The target is Snaclec 27 from Echis ocellatus: DQECPPGWSSHEGHCYKVFSEYKTWVDAEQYCTEQENGGHLVSFHNREEVDFVVKLGYTILKADIVWIGLRDFWRECHWEWSNGAQLDYKGWSDEPNCFIVYTVGNKWLHRKCSSTQQFVCKSPA

The starting binder is a nanobody (VHH), numbered sequentially along its chain: QLQLVESGGGLVQAGGSMRLSCAASRNIEFLIRGWHRQAPGKQRELVAKILLEGVGAADSVKGRFTISRDNTKNTVYLQMNSLKVEDTAVYYCAAAEGFGGKQYWGQGTQVTVSS

Predicted complex (target, then binder):
Amino acid sequence: DQECPPGWSSHEGHCYKVFSEYKTWVDAEQYCTEQENGGHLVSFHNREEVDFVVKLGYTILKADIVWIGLRDFWRECHWEWSNGAQLDYKGWSDEPNCFIVYTVGNKWLHRKCSSTQQFVCKSPA
Amino acid sequence: QLQLVESGGGLVQAGGSMRLSCAASRNIEFLIRGWHRQAPGKQRELVAKILLEGVGAADSVKGRFTISRDNTKNTVYLQMNSLKVEDTAVYYCAAAEGFGGKQYWGQGTQVTVSS
């Protein structure tokens, strides 16, 4: 759009871009901050924003997972599904846990922050 | 920015139950939300956390405390059952973002468990 740089998509006053490169969470976040228009890994304020980003990611990546701008700084508790199942067999590690979203089905999971994933950057318009 | 306001605290006898509420000034559905507590002379500790359908609870309260939410009301709850005197503390609601480590905290609500 007119308010966003080439290659970035506009949604409700922000600009978004999906990157197919695989980076660790920290490297992806730094990469987003280094973009010409600034930015961070994508954060969400409402469901419409989530739906937009998930659809954008699916359109570009064709059913893959992406880093989002969410890390778990509160590691004292292990994550579980509300029904008592654990979120990940390998579970939590000594590293901070970072979050991904599937571009199909809008499912949120966690991964070791040191693993590499594709990602979405978000910046102000 | 984001205000978090706790309510529901008070005096309760050991073995009793109490539900805390945390009302947010805006949608926090996609932030990690949690309850922490601080007993006199102790460090603040995480009690429970929630993101979407994922929850976690400290070992000291597992099976007794349950975190839940109502996203239509921008509210997070802590159901505390089988309360013990050692659960006496100020309970704080918090929400956290990933980038920059930004955290938002409520002012706290006192829970006192008498024997």
């Amino acid at each position: 759009d007119q308010e966003c740089p080439p290659g970035w998509s506009s949604h409700e006053g922000h600009c978004y871009k999906v990157f197919s490169e695989y980076k660790t969470w920290v490297d992806a976040e730094q990469y987003c901050t280094e973009q010409e228009n600034g930015g961070h890994l994508v954060s969400f304020h409402n469901r419409e924003e989530v739906d937009f980003v998930v659809k954008l990611g699916y359109t570009i990546l064709k059913a893959d997972i992406v880093w989002i701008g969410l890390r778990d700084f509160w590691r004292e508790c292990h994550w579980e599904w509300s029904n008592g199942a654990q979120l990940d067999y390998k579970g939590w590690s000594d590293e901070p846990n970072c979050f991904i979203v599937y571009t199909v089905g809008n499912k949120w999971l966690h991964r070791k922050c040191s693993s590499t994933q594709q990602f979405v950057c978000k910046s102000p318009a | 920015q984001l205000q978090l306001v706790e309510s529901g605290g008070g005096l309760v006898q050991a073995g009793g139950s109490m539900r805390l509420s945390c009302a947010a000034s805006r949608n926090i559905e996609f932030l990690i939300r949690g309850w922490h507590r601080q007993a006199p002379g102790k460090q603040r500790e995480l009690v429970a956390k929630i993101l979407l359908e994922g929850v976690g609870a400290a070992d000291s309260v597992k099976g007794r405390f349950t975190i839940s939410r109502d996203n239509t009301k921008n509210t997070v709850y802590l159901q505390m059952n089988s309360l013990k005197v050692e659960d006496t503390a100020v309970y704080y609601c918090a929400a956290a973002e990933g980038f920059g480590g930004k955290q938002y905290w409520g002012q706290g609500t006192q829970v006192t468990v008498s024997s």

All structures and binding outcomes here are predictions drawn from a modelled interface, not measurements.

The first candidate mutates binder Gly56 to Trp in CDR2, where the glycine only grazes target Cys77 and His78. The mutation appears detrimental to predicted binding, so the starting sequence remains the working design. The variant cannot be placed reliably on the target, perhaps because an indole ring needs more room than this position offers.

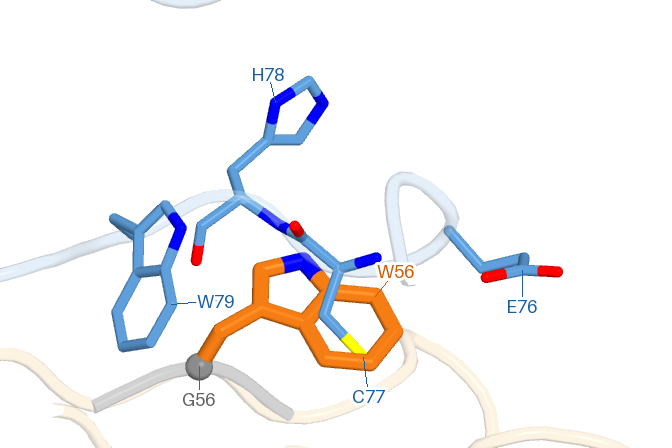
Gly56 to Trp, laid onto the earlier design's pose, with the old residue in gray, the new in orange and target Glu76, Cys77, His78 and Trp79 in blue. Dashes in these pictures mark polar contacts in a single prediction; some don't hold up in repeat predictions, and the text doesn't count them.

In CDR3, binder Phe99 to Glu replaces a ring that rests on target His40. Under this variant, the predicted interaction is essentially unaffected, and the phenylalanine stays. The glutamate hydrogen-bonds to target Ser43, while binder Ile32 loses contact with target Asp72. The polar gain may roughly offset the lost packing.

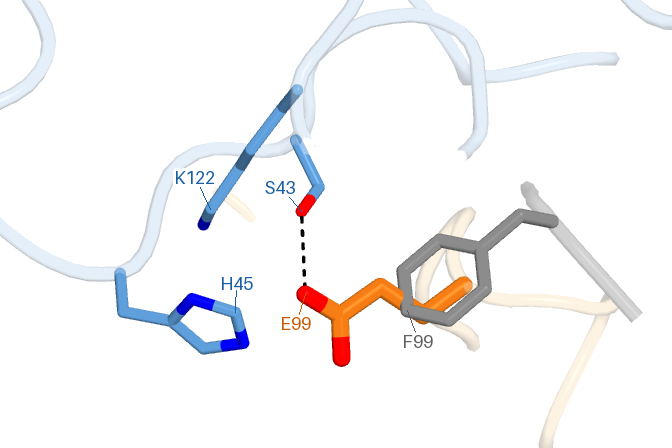
Phe99 to Glu near target Ser43, His45 and Lys122, with the old binder laid onto the new pose.

Binder Glu53 to Lys reverses the charge of a CDR2 residue that lies against target Trp81 and shares a backbone hydrogen bond with target Ser82. The variant is predicted to bind less strongly than the working design and is dropped. Its placement is uncertain. Lysine could make the same backbone bond, which suggests that the side chain also matters.

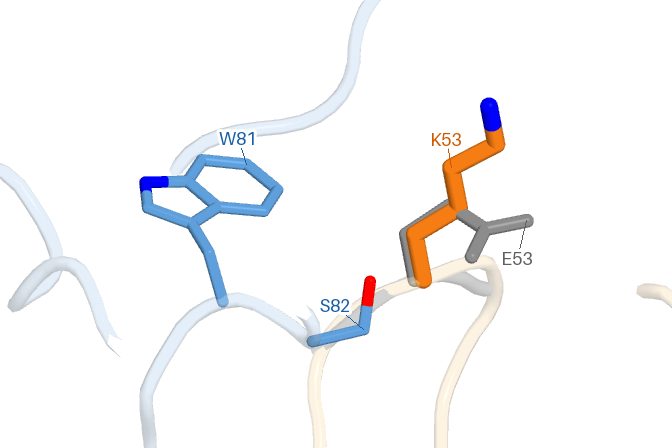
Glu53 to Lys beside target Trp81 and Ser82.

Binder Leu52 to Ser shortens the neighbouring side chain, which leans on target Trp108. In the model, this appears detrimental to binding, and the leucine is retained. No dependable complex emerges; a small hydroxyl group is probably a poor substitute for nonpolar cover on the indole.

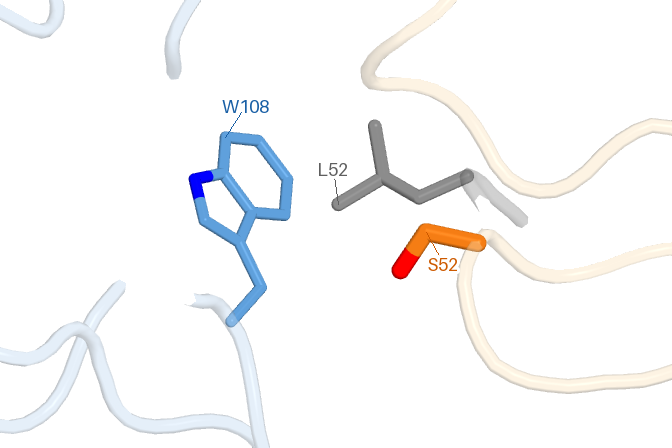
Leu52 to Ser beside target Trp108.

The next candidate carries Gly54 to Val, at a CDR2 position in light contact with target Trp79, Glu80 and Trp81. Interaction with the target is expected to be disfavoured, and the mutation is not kept. The binding geometry is unresolved, but valine branches close to the backbone and may crowd this part of the loop.

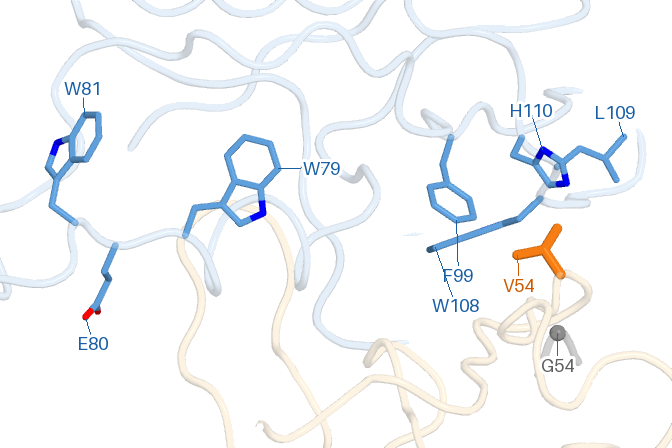
Gly54 to Val among target Trp79, Glu80, Trp81, Phe99 and Trp108.

Binder Gly54 to Met is paired with Gly98 to Ser in CDR3. The first glycine skims target Trp79, Glu80 and Trp81, and the second shares a backbone hydrogen bond with target Gly69. The modelled variant seems to bind more strongly than the working design, and both mutations are carried forward. Met54 nestles against target Trp79, Trp81, Leu87 and Phe99. Ser98 contacts target Gly69 and hydrogen-bonds to its backbone, while binder Lys49 loses its packing against target Trp74. Flexible, unbranched methionine may reach a hydrophobic patch that valine cannot, although neither mutation can be credited alone.

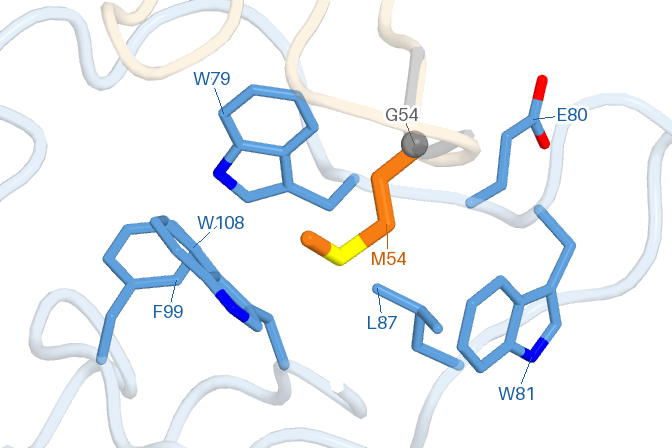
Gly54 to Met among target Trp79, Trp81, Leu87, Phe99 and Trp108.

Binder Val55 to Thr alters a CDR2 residue that touches target Ser82 and pairs its backbone with that of target Glu80. The mutation appears detrimental to computed binding and is set aside. The model settles on no clear arrangement. Because the two side chains are similar in shape, added polarity is a plausible cause.

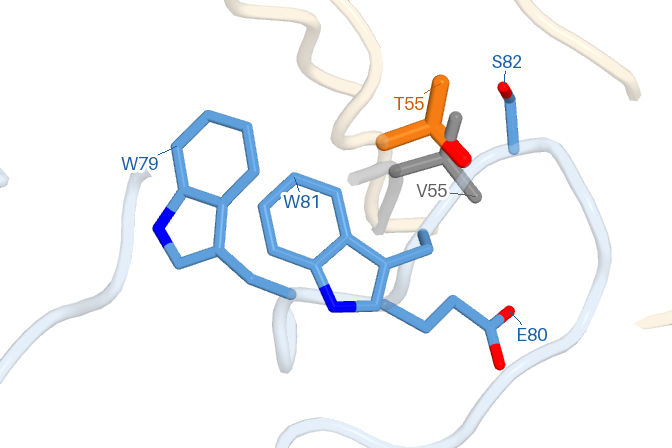
Val55 to Thr alongside target Trp79, Glu80, Trp81 and Ser82.

In CDR1, binder Ile32 to Phe enlarges a side chain surrounded by target Leu70, Asp72, Trp74, Trp79 and Phe99. Under this variant, interaction is predicted to be strongly disfavoured, so the isoleucine stays. New contacts cannot be assigned with confidence, but a rigid ring probably exceeds the available space.

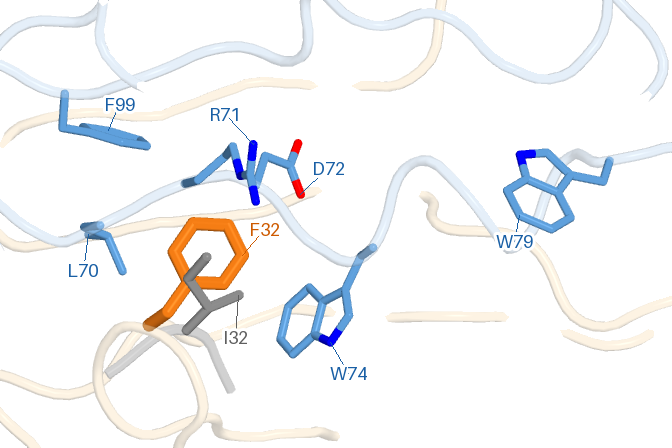
Ile32 to Phe among target Leu70, Asp72, Trp74, Trp79 and Phe99.

Binder Ala96 to Leu extends a CDR3 side chain that sits against target Trp74. This candidate is predicted to bind more strongly than the working design and replaces it. Leu96 reaches target Asp72 as well as Trp74, plausibly filling space that alanine leaves open. Elsewhere, binder Asn27 and Lys49 gain hydrogen bonds to the backbones of target His45 and Glu76, respectively. Binder Phe99 also meets target Ser43, while binder Ile32 parts from target Leu70.

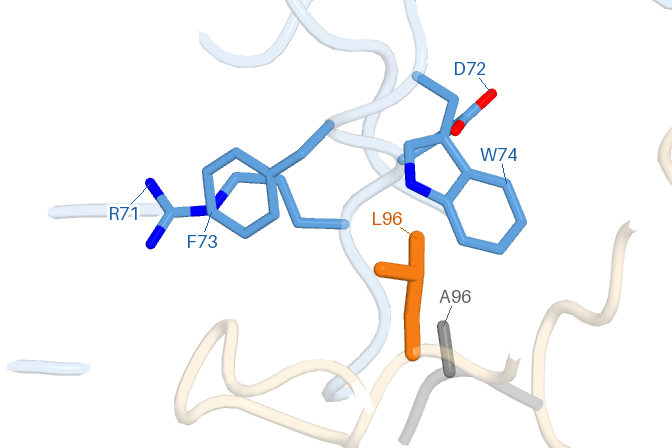
Ala96 to Leu beside target Arg71, Asp72, Phe73 and Trp74.

Binder Leu96 to Ile moves the branch point of the side chain now touching target Asp72 and Trp74. The change appears inconsequential for predicted binding, and the leucine is kept. Ile96 retains only the Trp74 contact; binder Ile32 regains target Leu70, and binder Phe99 leaves target Ser43. Either isomer probably covers the tryptophan adequately.

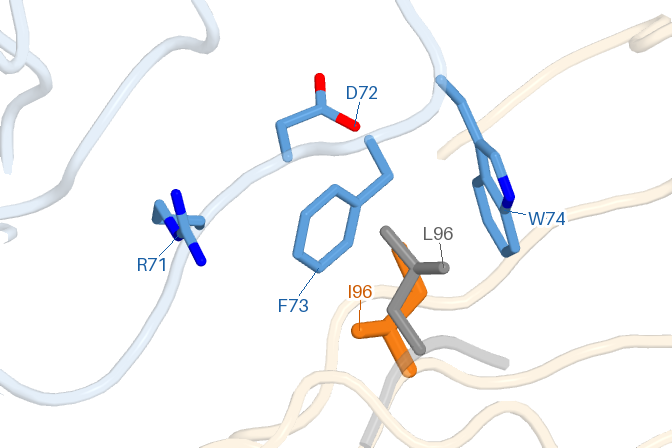
Leu96 to Ile beside target Arg71, Asp72, Phe73 and Trp74.

Binder Ile32 to Thr puts a smaller, polar residue where isoleucine contacts target Asp72, Trp74, Trp79 and Phe99. Interaction is expected to be heavily disfavoured, and the working design is unchanged. No reliable pose results. Taken with the phenylalanine candidate, this suggests that the site needs both moderate size and nonpolar character.

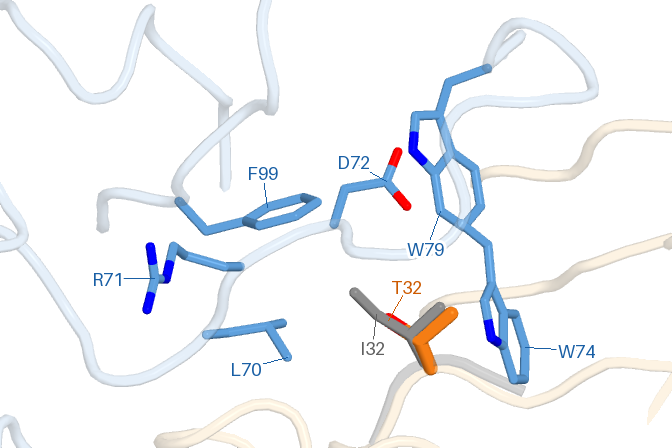
Ile32 to Thr among target Leu70, Asp72, Trp74, Trp79 and Phe99.

Also in CDR1, binder Phe30 to Glu replaces a ring lodged among target Phe44, His45, Asn46, Arg47, Val50 and Trp108. The modelled variant seems to bind far less strongly than the working design and is discarded. Its orientation is uncertain. Even with Arg47 nearby, a carboxylate is unlikely to repay the loss of so much aromatic packing.

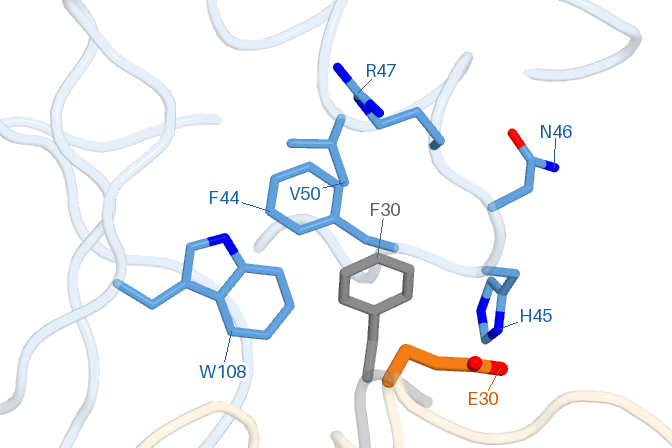
Phe30 to Glu among target Phe44, His45, Asn46, Arg47, Val50 and Trp108.

Another candidate combines Leu96 to Asp with Phe99 to Lys in CDR3. The leucine contacts target Asp72 and Trp74; the phenylalanine contacts target His40 and Ser43 and shares a backbone hydrogen bond with target Gly69. The pair appears highly detrimental to predicted binding, and neither is adopted. The complex is poorly defined. Asp96 might repel target Asp72 and uncover Trp74, but its effect cannot be separated from that of the lysine.

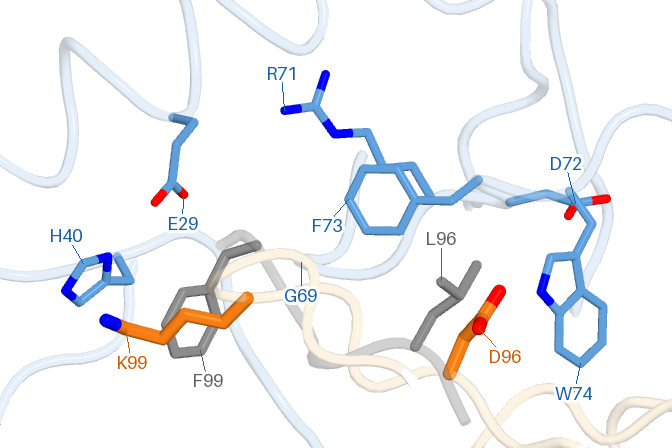
Leu96 to Asp and Phe99 to Lys near target Glu29, His40, Gly69, Asp72 and Trp74.

Binder Lys49 to Leu changes a CDR2 residue that forms a salt bridge with target Asp72. The lysine also hydrogen-bonds to the target backbone at Trp74, Glu76 and Cys77, and lies along target Trp74, Cys77 and Trp79. Under this variant, computed interaction is sharply disfavoured, so the lysine remains. No trustworthy placement is found, probably because leucine can supply neither the charge nor the side-chain hydrogen bonds.

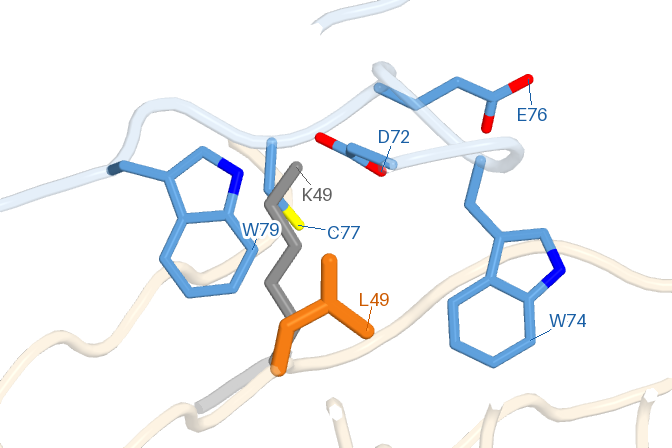
Lys49 to Leu among target Asp72, Trp74, Glu76, Cys77 and Trp79.

Binder Gly100 to Asn adds a side chain at a CDR3 position with no consistent target contact. The variant is predicted to bind more strongly and becomes the working design. Asn100 only brushes target Phe73, which does not explain the result. An indirect effect on loop shape is possible: binder Ile32, Leu96 and Phe99 gain contacts with target Leu70, Phe73 and Gly69, respectively, although binder Phe99 loses target Ser43.

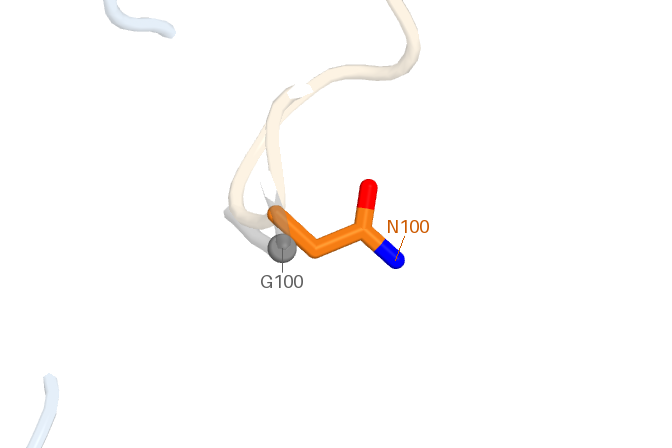
Gly100 to Asn, with no target residue close enough to be drawn.

Binder Leu52 to Met exchanges the branched side chain on target Trp108 for a linear one. In the model, the mutation appears detrimental to binding, and it is not retained. Methionine still touches Trp108, but binder Glu53 loses a hydrogen bond to target Ser82. Since serine also fares worse here, leucine's shape may matter alongside its hydrophobicity.

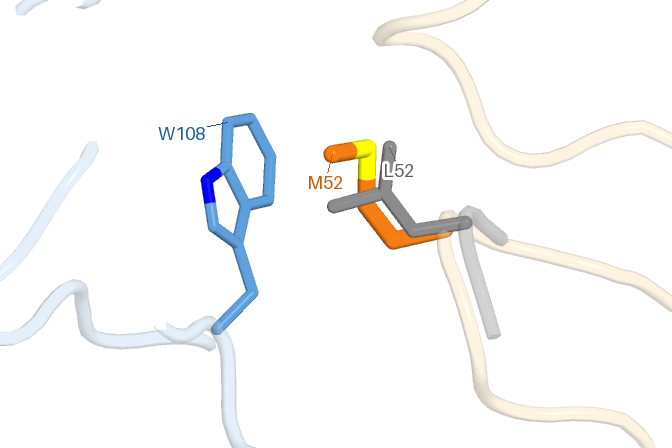
Leu52 to Met beside target Trp108.

Binder Val55 to Ile and Ser98 to Ile are introduced together. The valine touches target Ser82 and makes a backbone hydrogen bond with target Glu80, while the serine now only skirts target Ser43, Gly69, Leu70, Arg71 and Phe73. Interaction is predicted to be strongly disfavoured, and both mutations are dropped. The variant has no well-defined pose. Extra bulk at either position could be responsible.

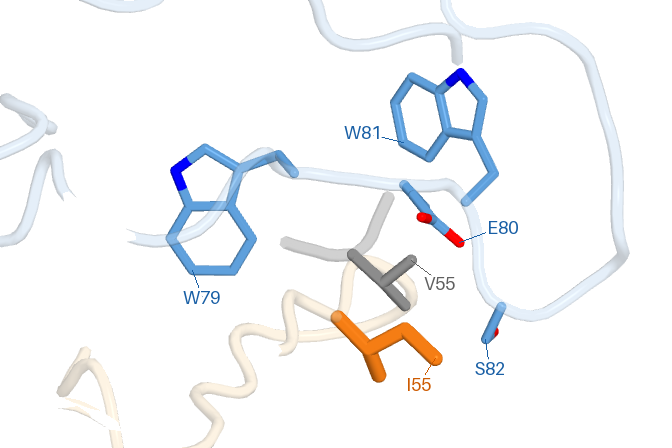
Val55 to Ile alongside target Trp79, Glu80, Trp81 and Ser82.

Binder Gly34 to Tyr places a ring at a CDR1 position in faint contact with target Trp74. The modelled variant seems to bind far less strongly than the working design, so the glycine stays. Tyr34 hydrogen-bonds to target Asp72 and presses against target Trp74, as binder Gln103 now also does. However, binder Ile32 and Lys49 lose their packing against Trp74, and binder Glu29 loses its salt bridge to target Arg47. The tyrosine probably displaces more useful contacts than it adds.

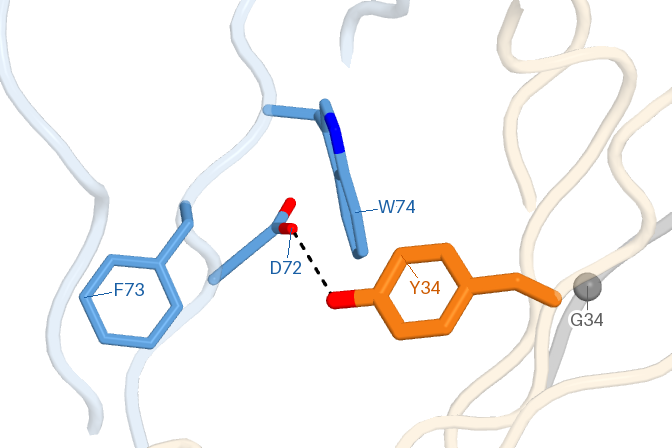
Gly34 to Tyr beside target Asp72, Phe73 and Trp74.

The best design in the series carries Gly54 to Met, Ala96 to Leu, Gly98 to Ser and Gly100 to Asn. Its predicted binding is far better than that of the starting design, and its interface is modelled with moderate confidence.

Its sequence is: QLQLVESGGGLVQAGGSMRLSCAASRNIEFLIRGWHRQAPGKQRELVAKILLEMVGAADSVKGRFTISRDNTKNTVYLQMNSLKVEDTAVYYCAALESFNGKQYWGQGTQVTVSS

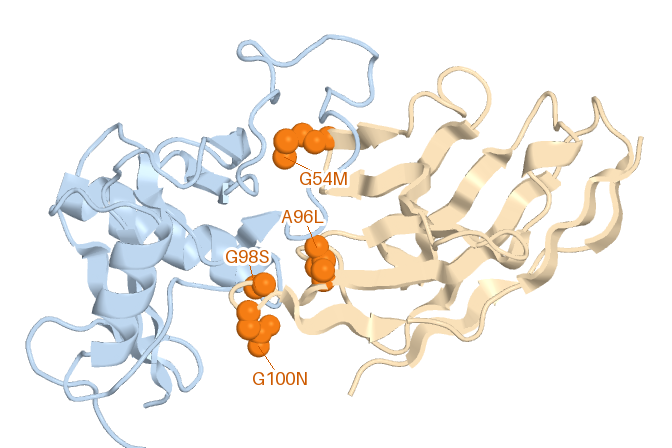
The final complex, with the target in pale blue, the binder in pale orange and side chains that differ from the start as orange spheres.

Overall, the predictions favour a binder that fits nonpolar side chains closely around this target's tryptophans. In CDR1, that means an aromatic Phe30 between target Phe44, Val50 and Trp108, and a medium-sized aliphatic Ile32 against target Trp74 and Trp79. In CDR2, Leu52 suits target Trp108, and flexible Met54, assessed only together with Ser98, reaches target Trp79 and Trp81. In CDR3, leucine or isoleucine at position 96 covers target Trp74, and asparagine is preferred to glycine at position 100 for reasons that remain unclear.

The favoured polar contacts centre on binder Lys49, whose positive charge meets target Asp72 and the nearby backbone. Binder Glu53 and Val55 add backbone pairing with target Ser82 and Glu80. The predictions argue against large rings at binder positions 32, 34 and 56, valine at 54, methionine at 52, lysine at 53, loss of the charge at 49, and polar replacements at 30, 32, 52 and 55.